Researcher: What is the starting design, and how does it sit? The target is an aspartate/glutamate racemase family protein from Chelonobacter oris, possibly just one domain of it. The binder is an antibody Fv, a heavy chain (H:) paired with a light chain (L:).
Target sequence: MKTIGVIGGMSPESTALYYSKINRGVNLYLGKNHSADLLLHSVDFETIVELQKNGEWVQAGQLLAQSAVMLEKMGADGLLLAA
Starting binder, both chains: VH: QVQLQESGPGLVKPSETLSLTCTVSGGSISIRFLNWGWIRQPPGKGLEWIGSIDHSGSTNYNPSLKSRVTISVDTSKNQFSLKMNSMTAADTAVYYCARELINIDLETGELIILLAEYWGQGTLVTVSS VL: QSALTQPPSVSGAPGQRVAISCTGSSANIGAGYGVHWYQQLPRTAPKLLIYGNKYRPSGVPDRFSGSQSGTSASLVITGLQPEDEADYFCQSYDDSLKALVFGTGTKVTVL

Structure prediction before any mutation:
């Protein structure tokens, strides 16, 4: 069974839409009460926004790359960006 | 820690195609916000970025080389590759593979390739008849 | 400009201070995505030395420092050591080319 990893929080509202779309897609494909096996890391949106605004591009990129590595180590078989 | 290793022929004839592979160990090639790139250095000269590829197969190329470069990824082997057509003596260089850190500008939605974090050891490619 | 301009060489005695300039344009250094520096010891691959203008990765001594102003950047080595003899390259993202651009490189010689 595949586990879907999602990096979200940019924005929280768009992430909620991604969550619904992923689960609807899995249910449509498999039927019955199937839903996604899903890991979500929802970052603090303001943290990323402020880093970019202050020109701290590498630090912002490192936070997102660290999120991706963490989700892979936790067993995510694929990563989506909800932005 | 992630390690990268280049492999491929050290000698290429003029007009032929260079084909190099980079094998990634100690980490997955499929991680988002990380790109996988190729950079070259002619002997005794500076560094030139060739291009890079993300986990999904989306590529970015140096505009000066774009017409003859193809970068591809094989996630099942944890490898990415460079093909460069129409090689000439001017293409003689050490070729490096690298892991690149990226970001997306939240205001514009544009991809930014920031830096090369980790580099392979490099492989010399000589173009000679 | 497809490359950032650096002096071809600088030199200093052990313990001295050397500085390496890196000059670009509004499309690259001036776009504000950060200037990064790489050290290339003889016959080795480049290694990240400074990122984001001024930050050091773990393991890089504090005698290496960087700064950026406008379309230019600088790497400073204080307390110069024999092992600092290497080539040094600056690097930026060029927003016009959508590409990484490297500096022309500077050879540091320790006298």
């Amino acid at each position: 069974m595949k586990t879907i990893g999602v990096i979200g929080g940019m924005s929280p509202e768009s992430t909620a839409l991604y969550y619904s779309k992923i689960n609807r897609g899995v249910n449509l494909y498999l039927g019955k009460n199937h839903s996604a096996d899903l890991l979500l890391h929802s970052v603090d949106f303001e943290t990323i926004v402020e880093l970019q605004k202050n020109g701290e591009w590498v630090q912002a990129g490192q936070l997102l790359a660290q999120s991706a590595v963490m989700l892979e180590k936790m067993g995510a078989d694929g990563l989506l960006l909800a932005a | 820690q992630v390690q990268l290793q280049e492999s491929g022929p050290g000698l290429v004839k003029p007009s032929e195609t260079l084909s190099l592979t980079c094998t990634v160990s100690g980490g997955s090639i499929s991680i988002r916000f990380l790109n996988w790139g190729w950079i070259r250095q002619p002997p005794g000269k500076g560094l030139e970025w060739i291009g890079s590829i993300d986990h999904s197969g989306s590529t970015n190329y140096n505009p000066s080389l774009k017409s003859r470069v193809t970068i591809s990824v094989d996630t099942s082997k944890n490898q990415f590759s460079l093909k460069m057509n129409s090689m000439t003596a001017a293409d003689t260089a050490v070729y490096y593979c690298a892991r690149e850190l990226i970001n997306i500008d939240l205001e514009t939605g544009e991809l930014i390739i920031l830096l090369a974090e980790y580099w392979g050891q490099g492989t010399l490619v000589t173009v000679s008849s | 400009q497809s490359a950032l301009t650096q002096p071809p060489s600088v030199s200093g005695a052990p313990g001295q201070r050397v500085a390496i300039s890196c000059t670009g344009s509004s499309a690259n250094i001036g776009a504000g995505y950060g200037v990064h520096w790489y050290q290339q010891l003889p016959r080795t691959a480049p290694k990240l030395l400074i990122y984001g203008n001024k930050y050091r990765p773990s393991g890089v001594p504090d005698r290496f420092s960087g700064s950026q102003s406008g379309t230019s950047a600088s790497l400073v080595i204080t307390g110069l050591q024999p092992e600092d003899e290497a080539d040094y390259f600056c690097q930026s993202y060029d927003d016009s080319l959508k590409a990484l651009v490297f500096g022309t490189g500077t050879k540091v010689t320790v006298l």

Modeller: Numbering runs straight along each chain. The starting Fv is modelled against a largely greasy patch: target helix residues around Q52, W57, V58 and A65, plus strand residues L79 and L81. In CDR-H3, H:L106 nestles against target M10, I48, V49 and Q52, while H:L114 and H:I112 cover W57. In CDR-H1, H:F33 reaches I7, L64, A65 and L81. On the light chain, L:Y33 rests on W57, and L:Y55 hydrogen-bonds to E56.

Researcher: How firm is any of this?

Modeller: The structures, and whether each change helps or hurts binding, are computer predictions that no experiment has confirmed. Each mutant is compared with the parent sequence, meaning the best design so far.

Researcher: Does H:L34Y+H:L114A+L:Y33I compromise binding relative to the parent sequence?

Modeller: Yes, it is predicted to compromise it. In the parent sequence, H:L34 in CDR-H1 only grazes target A65, H:L114 packs against W57 and V58, and L:Y33 in CDR-L1 covers W57. None of the three new side chains is placed reliably. Lost bulk and a lost aromatic ring near W57 may contribute, but the mutations come together, so none can be blamed alone. The parent sequence stays.

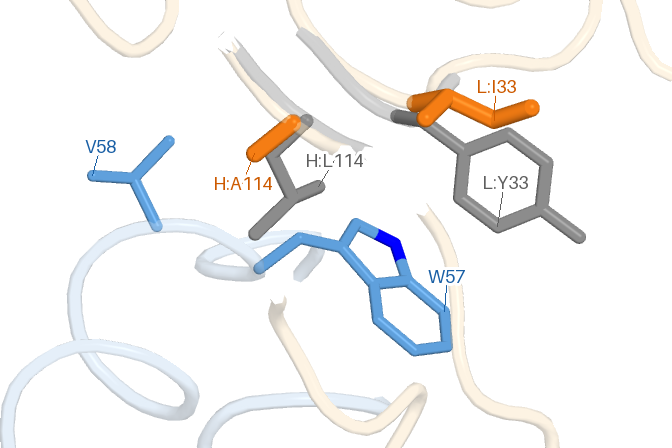
H:L114A and L:Y33I near target W57 and V58, laid onto the parent pose; old side chains gray, new ones orange, target residues blue. Each close-up shows one of several predicted models, with close polar atoms joined by dashes; a bond that most other predictions lack is treated as absent in the text.

Researcher: Compare the H:L34T+L:Y51E+L:G52R mutant with the parent sequence: which is predicted to bind the target more tightly?

Modeller: The parent sequence, by prediction. L:Y51, a framework residue, packs on target V58, which L:G52 in CDR-L2 just brushes; H:L34 still only skims A65. The model finds no dependable position for any of the replacements. Two of them bring charge close to greasy V58, a plausible mismatch, though the trio can't be untangled. Nothing is carried forward.

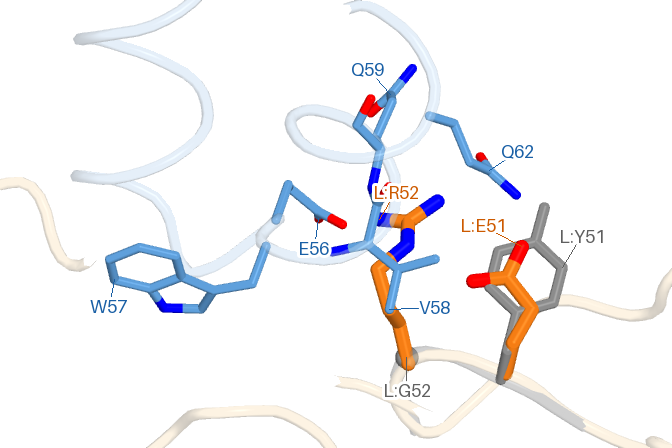
L:Y51E and L:G52R beside target E56, W57, V58, Q59 and Q62, laid onto the parent pose.

Researcher: I would like to ask whether H:I112W is bad news for the binding of the binder.

Modeller: Yes, it's bad news, as far as the prediction goes. H:I112 sits in CDR-H3 and packs on target W57. Tryptophan is also greasy, yet its contacts can't be modelled with confidence. Its extra size may be more than this spot accommodates. Isoleucine remains.

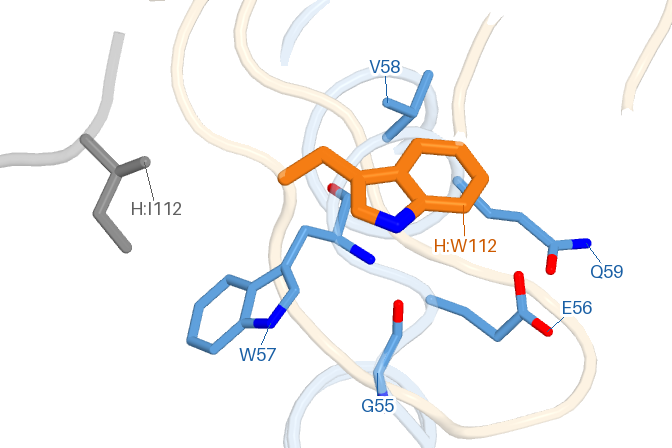
H:I112W near target G55, E56, W57, V58 and Q59, laid onto the parent pose.

Researcher: Does L:Y33D compromise recognition of the target?

Modeller: Yes, recognition is predicted to suffer. L:Y33 lays its aromatic side chain against target W57. Aspartate is smaller and charged, and no trustworthy contact replaces the old one. A charge is probably a poor partner for that tryptophan. The parent sequence is unchanged.

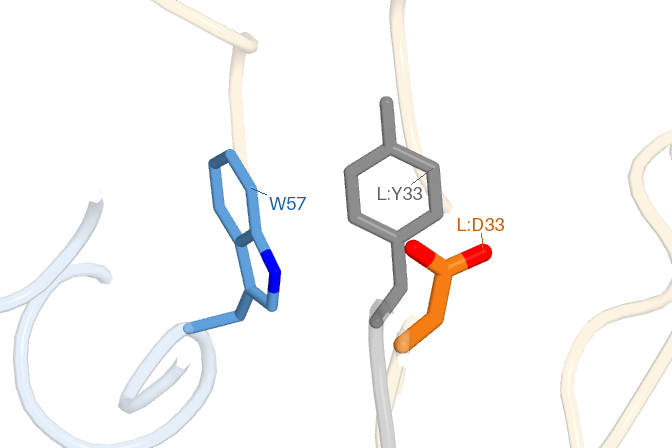
L:Y33D and target W57.

Researcher: H:L114A appeared earlier in a triple mutant. Would it hurt how this binder sticks to the target on its own?

Modeller: Yes, it's predicted to hurt. H:L114, in CDR-H3, packs against both target W57 and V58; the alanine has no contact the model can vouch for. Alanine is greasy too, so the likely shortfall is size. This mutant shows that the change is unfavorable by itself, and leucine stays.

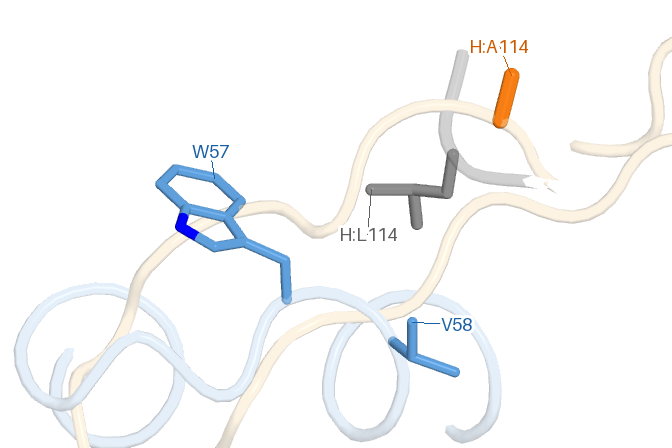
H:L114A at target W57 and V58, laid onto the parent pose.

Researcher: Does the H:L106G mutant retain less affinity for the target than the parent sequence?

Modeller: Yes, it is expected to retain less. H:L106 in CDR-H3 packs on target M10, I48, V49 and Q52, and its backbone hydrogen-bonds to Q52. Glycine has no side chain to fill that space, which probably matters, and even the backbone bond is no longer modelled dependably. The mutation is dropped.

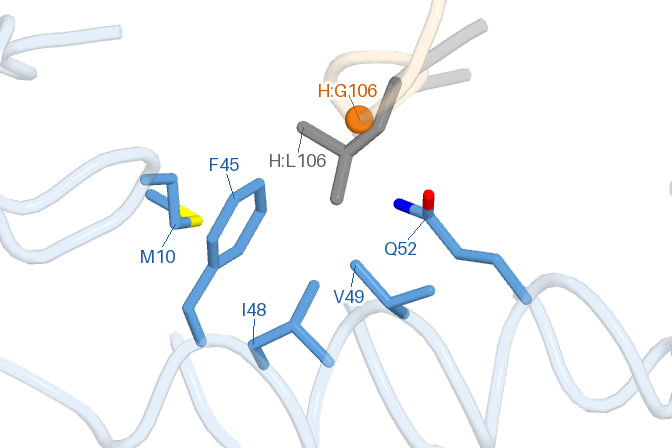
H:L106G among target M10, F45, I48, V49 and Q52.

Researcher: Does H:I104F compromise binding relative to the parent sequence?

Modeller: Yes, the prediction is that it does. H:I104, also in CDR-H3, offers target Q52 a backbone hydrogen bond. With phenylalanine there, that bond can't be assigned confidently. The side chain grows, but the contacts don't show why that should hurt. Isoleucine is kept.

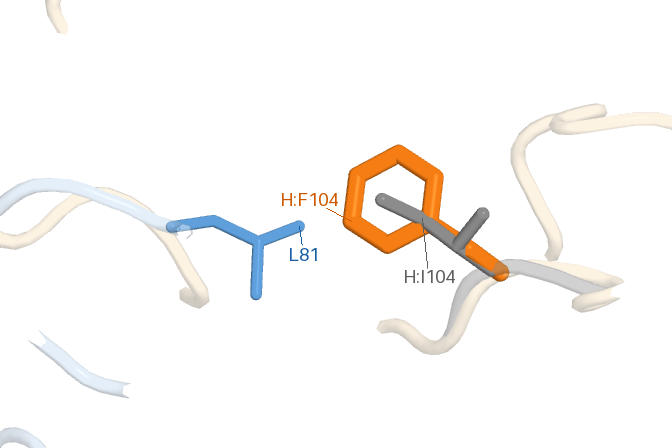
H:I104F near target L81.

Researcher: Compare the H:S28N+H:R32W+H:L101T mutant with the parent sequence: which should bind more tightly?

Modeller: The parent sequence is predicted to. In CDR-H1, H:S28 hydrogen-bonds to target E72 and H:R32 packs on L79 and L81; in CDR-H3, H:L101 packs on V58 and Q62. All three replacements lack a reliable placement. Threonine offers less greasy surface than leucine, one possible factor, but the mutations aren't separated. None is adopted.

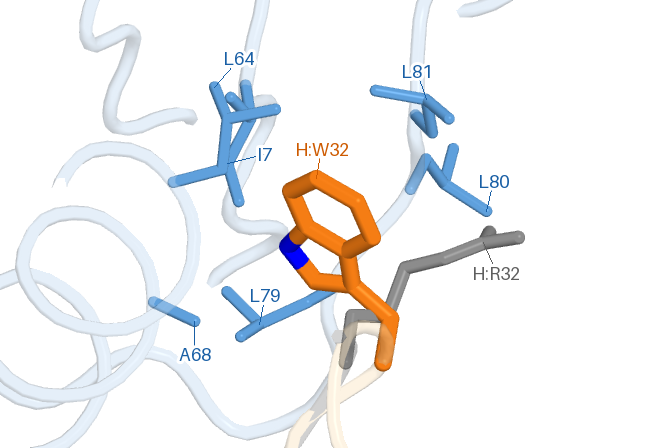
H:R32W near target I7, L64, A68, L79, L80 and L81, laid onto the parent pose.

Researcher: Is H:L34F, on its own, bad news for the binding of the binder?

Modeller: No, it's predicted to be good news. H:L34 barely reaches target A65, whereas H:F34 packs on both A65 and V69. The larger aromatic side chain probably makes better use of this greasy helix surface. There is a price: H:R32 loses its packing on L79, and H:N103 its packing on A60. H:L34F joins the parent sequence.

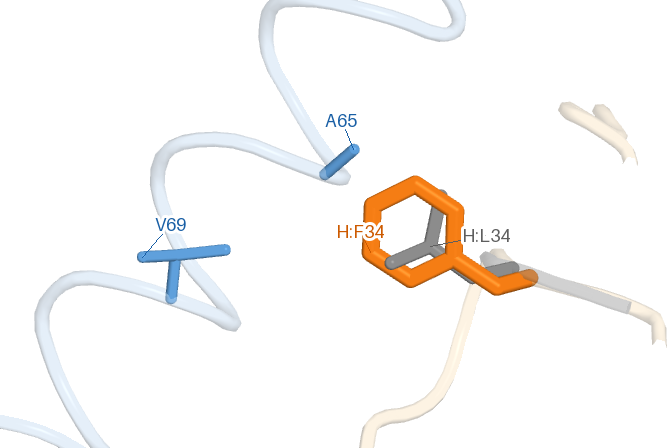
H:L34F beside target A65 and V69.

Researcher: Does L:Y55K compromise recognition of the target?

Modeller: Yes, severely, according to the prediction. L:Y55 in CDR-L2 both hydrogen-bonds to and packs on target E56. Lysine carries the charge opposite to glutamate's, yet no secure contact appears. Charge attraction evidently doesn't make up for the tyrosine in the model, perhaps because the aromatic surface is gone. Tyrosine stays.

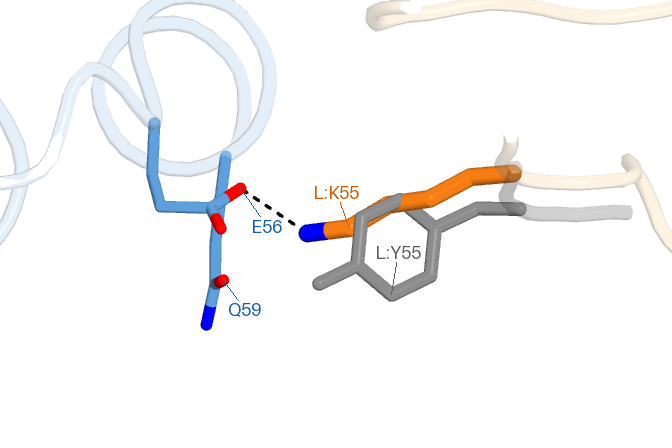
L:Y55K near target E56 and Q59.

Researcher: Would H:N103S+L:Y51W+L:Y55K hurt how this binder sticks to the target?

Modeller: Yes, it's predicted to hurt badly. H:N103 in CDR-H3 hydrogen-bonds to the backbone of target W57 and packs on W57 and G61; L:Y51 packs on V58, and L:Y55 engages E56. None of the new side chains is positioned dependably. L:Y55K alone is already predicted to be very damaging, so this mutant says little about the other two. The parent sequence stands.

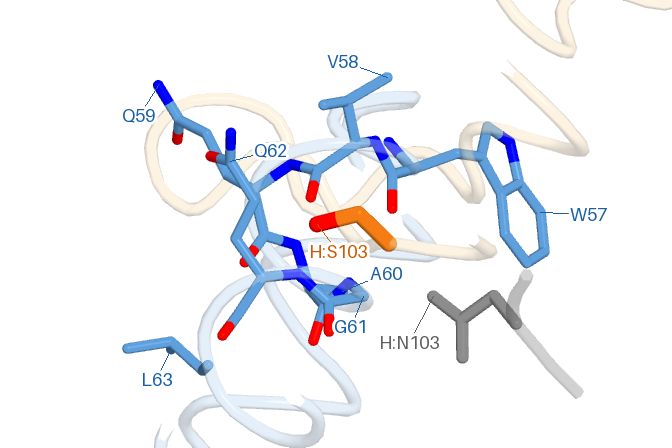
H:N103S near target W57, V58, Q59, A60, G61, Q62 and L63, laid onto the parent pose.

Researcher: Does the H:R32S mutant retain less affinity for the target than the parent sequence?

Modeller: No, it is predicted to hold much more. H:R32 packs on target L81; H:S32 merely grazes A68 and L79. The gains lie next door: H:I31 now packs on D77 and G78, and H:H55 in CDR-H2 hydrogen-bonds to the backbone of L79. Some packing goes, namely H:I31 on A68, H:F33 on I7 and H:F34 on V69. A smaller side chain may let the neighbors settle better. H:R32S is carried forward.

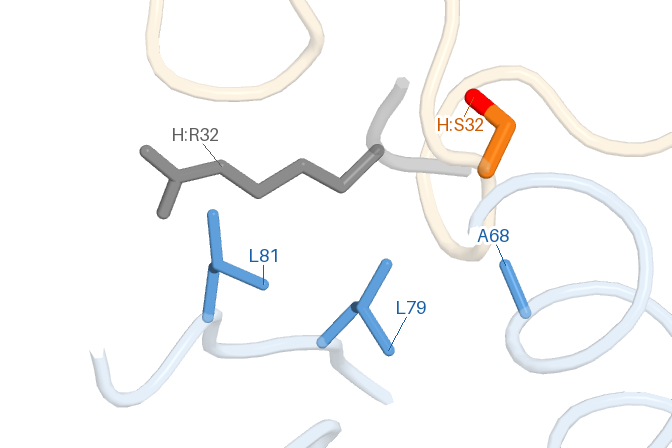
H:R32S near target A68, L79 and L81.

Researcher: Does H:N103S+H:I104F+H:L111I compromise binding relative to the parent sequence?

Modeller: No, it's a predicted improvement. H:N103 gives up hydrogen bonds to target Q52 and the W57 backbone, and H:S103 only skims that area. H:F104 keeps its backbone bond to Q52 and its packing on L81, and adds A83. H:I111 lightly touches L81, where H:L111 has no steady contact; H:F33 loses A65. The larger aromatic at 104 may help, but credit is shared. H:I104F alone is predicted to hurt the starting design, so its effect seems to depend on its surroundings. All three mutations enter the parent sequence.

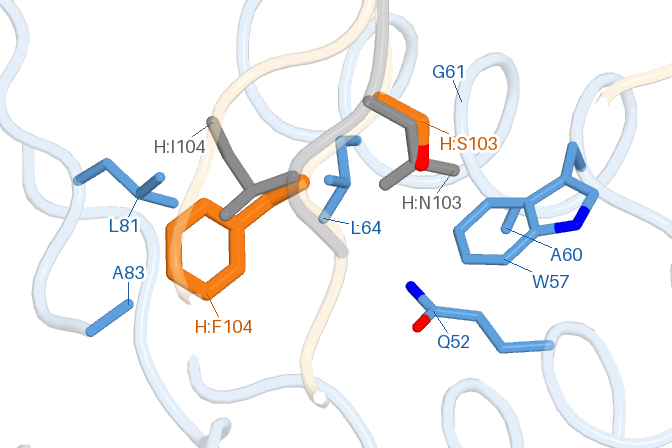
H:N103S and H:I104F near target Q52, W57, A60, G61, L64, L81 and A83.

Researcher: Compare the H:S103N mutant, which restores the asparagine, with the parent sequence: which is predicted to bind more tightly?

Modeller: The parent sequence, by prediction. H:N103 regains a hydrogen bond to the backbone of target W57 and packs on W57, A60 and G61, where H:S103 makes only light contact. More contacts come with a weaker predicted result, and the contacts don't explain why. Serine stays.

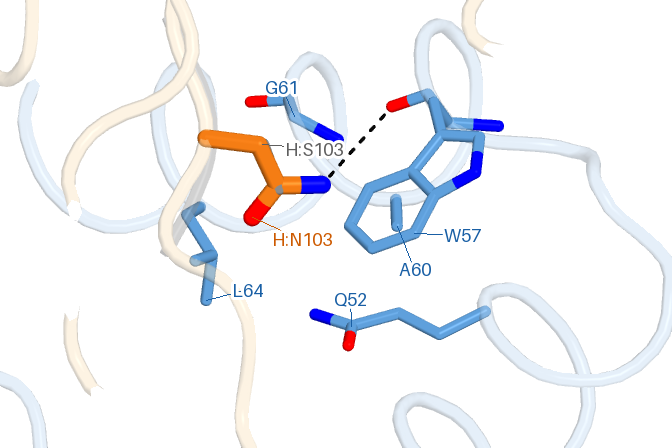
H:S103N near target Q52, W57, A60, G61 and L64.

Researcher: Is H:L114F bad news for the binding of the binder?

Modeller: Yes, very bad news in the prediction. H:L114 packs on target W57 and V58, and the phenylalanine has no reliably modelled contact there. Since the smaller alanine is also predicted to hurt, leucine's size seems to suit this position. It is retained.

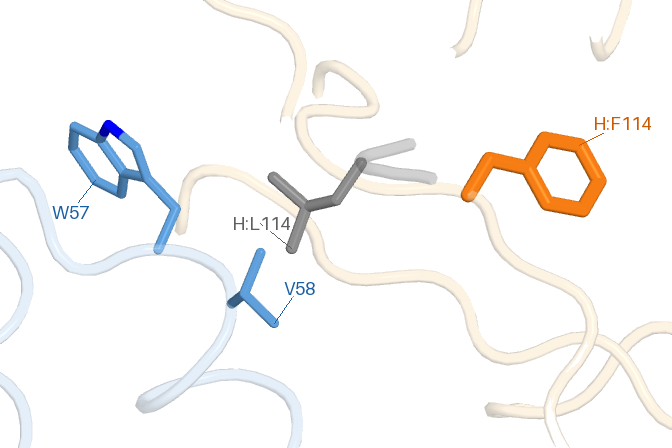
H:L114F at target W57 and V58.

Researcher: Does H:L106Q compromise recognition of the target?

Modeller: No, recognition is predicted to be about the same. H:L106 packs on target M10, F45, I48, V49 and Q52. H:Q106 keeps F45, V49 and the backbone hydrogen bond to Q52, while H:F104 picks up M10. Those retained contacts may offset the lost packing. With no predicted gain, the parent sequence keeps leucine.

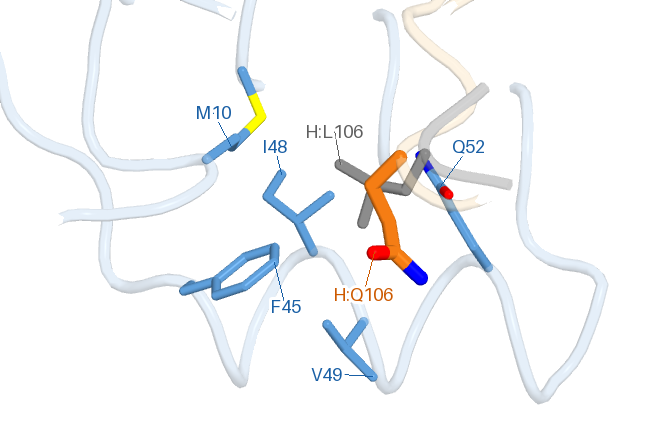
H:L106Q among target M10, F45, I48, V49 and Q52.

Researcher: Which design is the overall best, then?

Modeller: The parent sequence carrying H:R32S+H:L34F+H:N103S+H:I104F+H:L111I. It is predicted to bind far better than the starting design, and its interface is modelled with confidence.
Final binder, both chains: VH: QVQLQESGPGLVKPSETLSLTCTVSGGSISISFFNWGWIRQPPGKGLEWIGSIDHSGSTNYNPSLKSRVTISVDTSKNQFSLKMNSMTAADTAVYYCARELISFDLETGEIIILLAEYWGQGTLVTVSS VL: QSALTQPPSVSGAPGQRVAISCTGSSANIGAGYGVHWYQQLPRTAPKLLIYGNKYRPSGVPDRFSGSQSGTSASLVITGLQPEDEADYFCQSYDDSLKALVFGTGTKVTVL

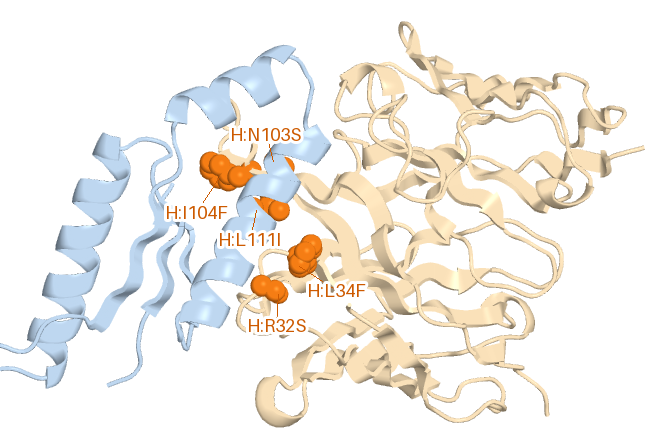
The whole final complex, with the target pale blue, the binder pale orange and the side chains changed from the start shown as orange spheres.

Researcher: What does this target want from a binder?

Modeller: The predictions favor a greasy, well-fitted CDR-H3 over the target helices. Position H:114 wants leucine against W57 and V58, with both alanine and phenylalanine disfavored. H:112 favors isoleucine over tryptophan. H:106 needs a real side chain: leucine and glutamine look equivalent, glycine worse.

In CDR-H1, phenylalanine at H:34 is favored over leucine beside A65, and small serine at H:32 over arginine. At H:103, serine is favored over asparagine in the final setting, despite making fewer contacts. Phenylalanine at H:104 belongs to an improved combination but is disfavored alone in the starting design, so its value looks context-dependent; the share due to H:L111I is unknown.

On the light chain, the predictions favor keeping tyrosine at L:33 against W57 and at L:55 against E56. Avoid aspartate at the first and lysine at the second. L:Y51 and H:L101 also pack on V58, but their replacements appear only in combinations, so those preferences remain unsettled. H:I31, H:F33 and H:L115 contribute greasy contacts too, though no mutant tests them.

The broader lesson is to match size as well as greasiness, and not to judge a mutation by its number of contacts alone.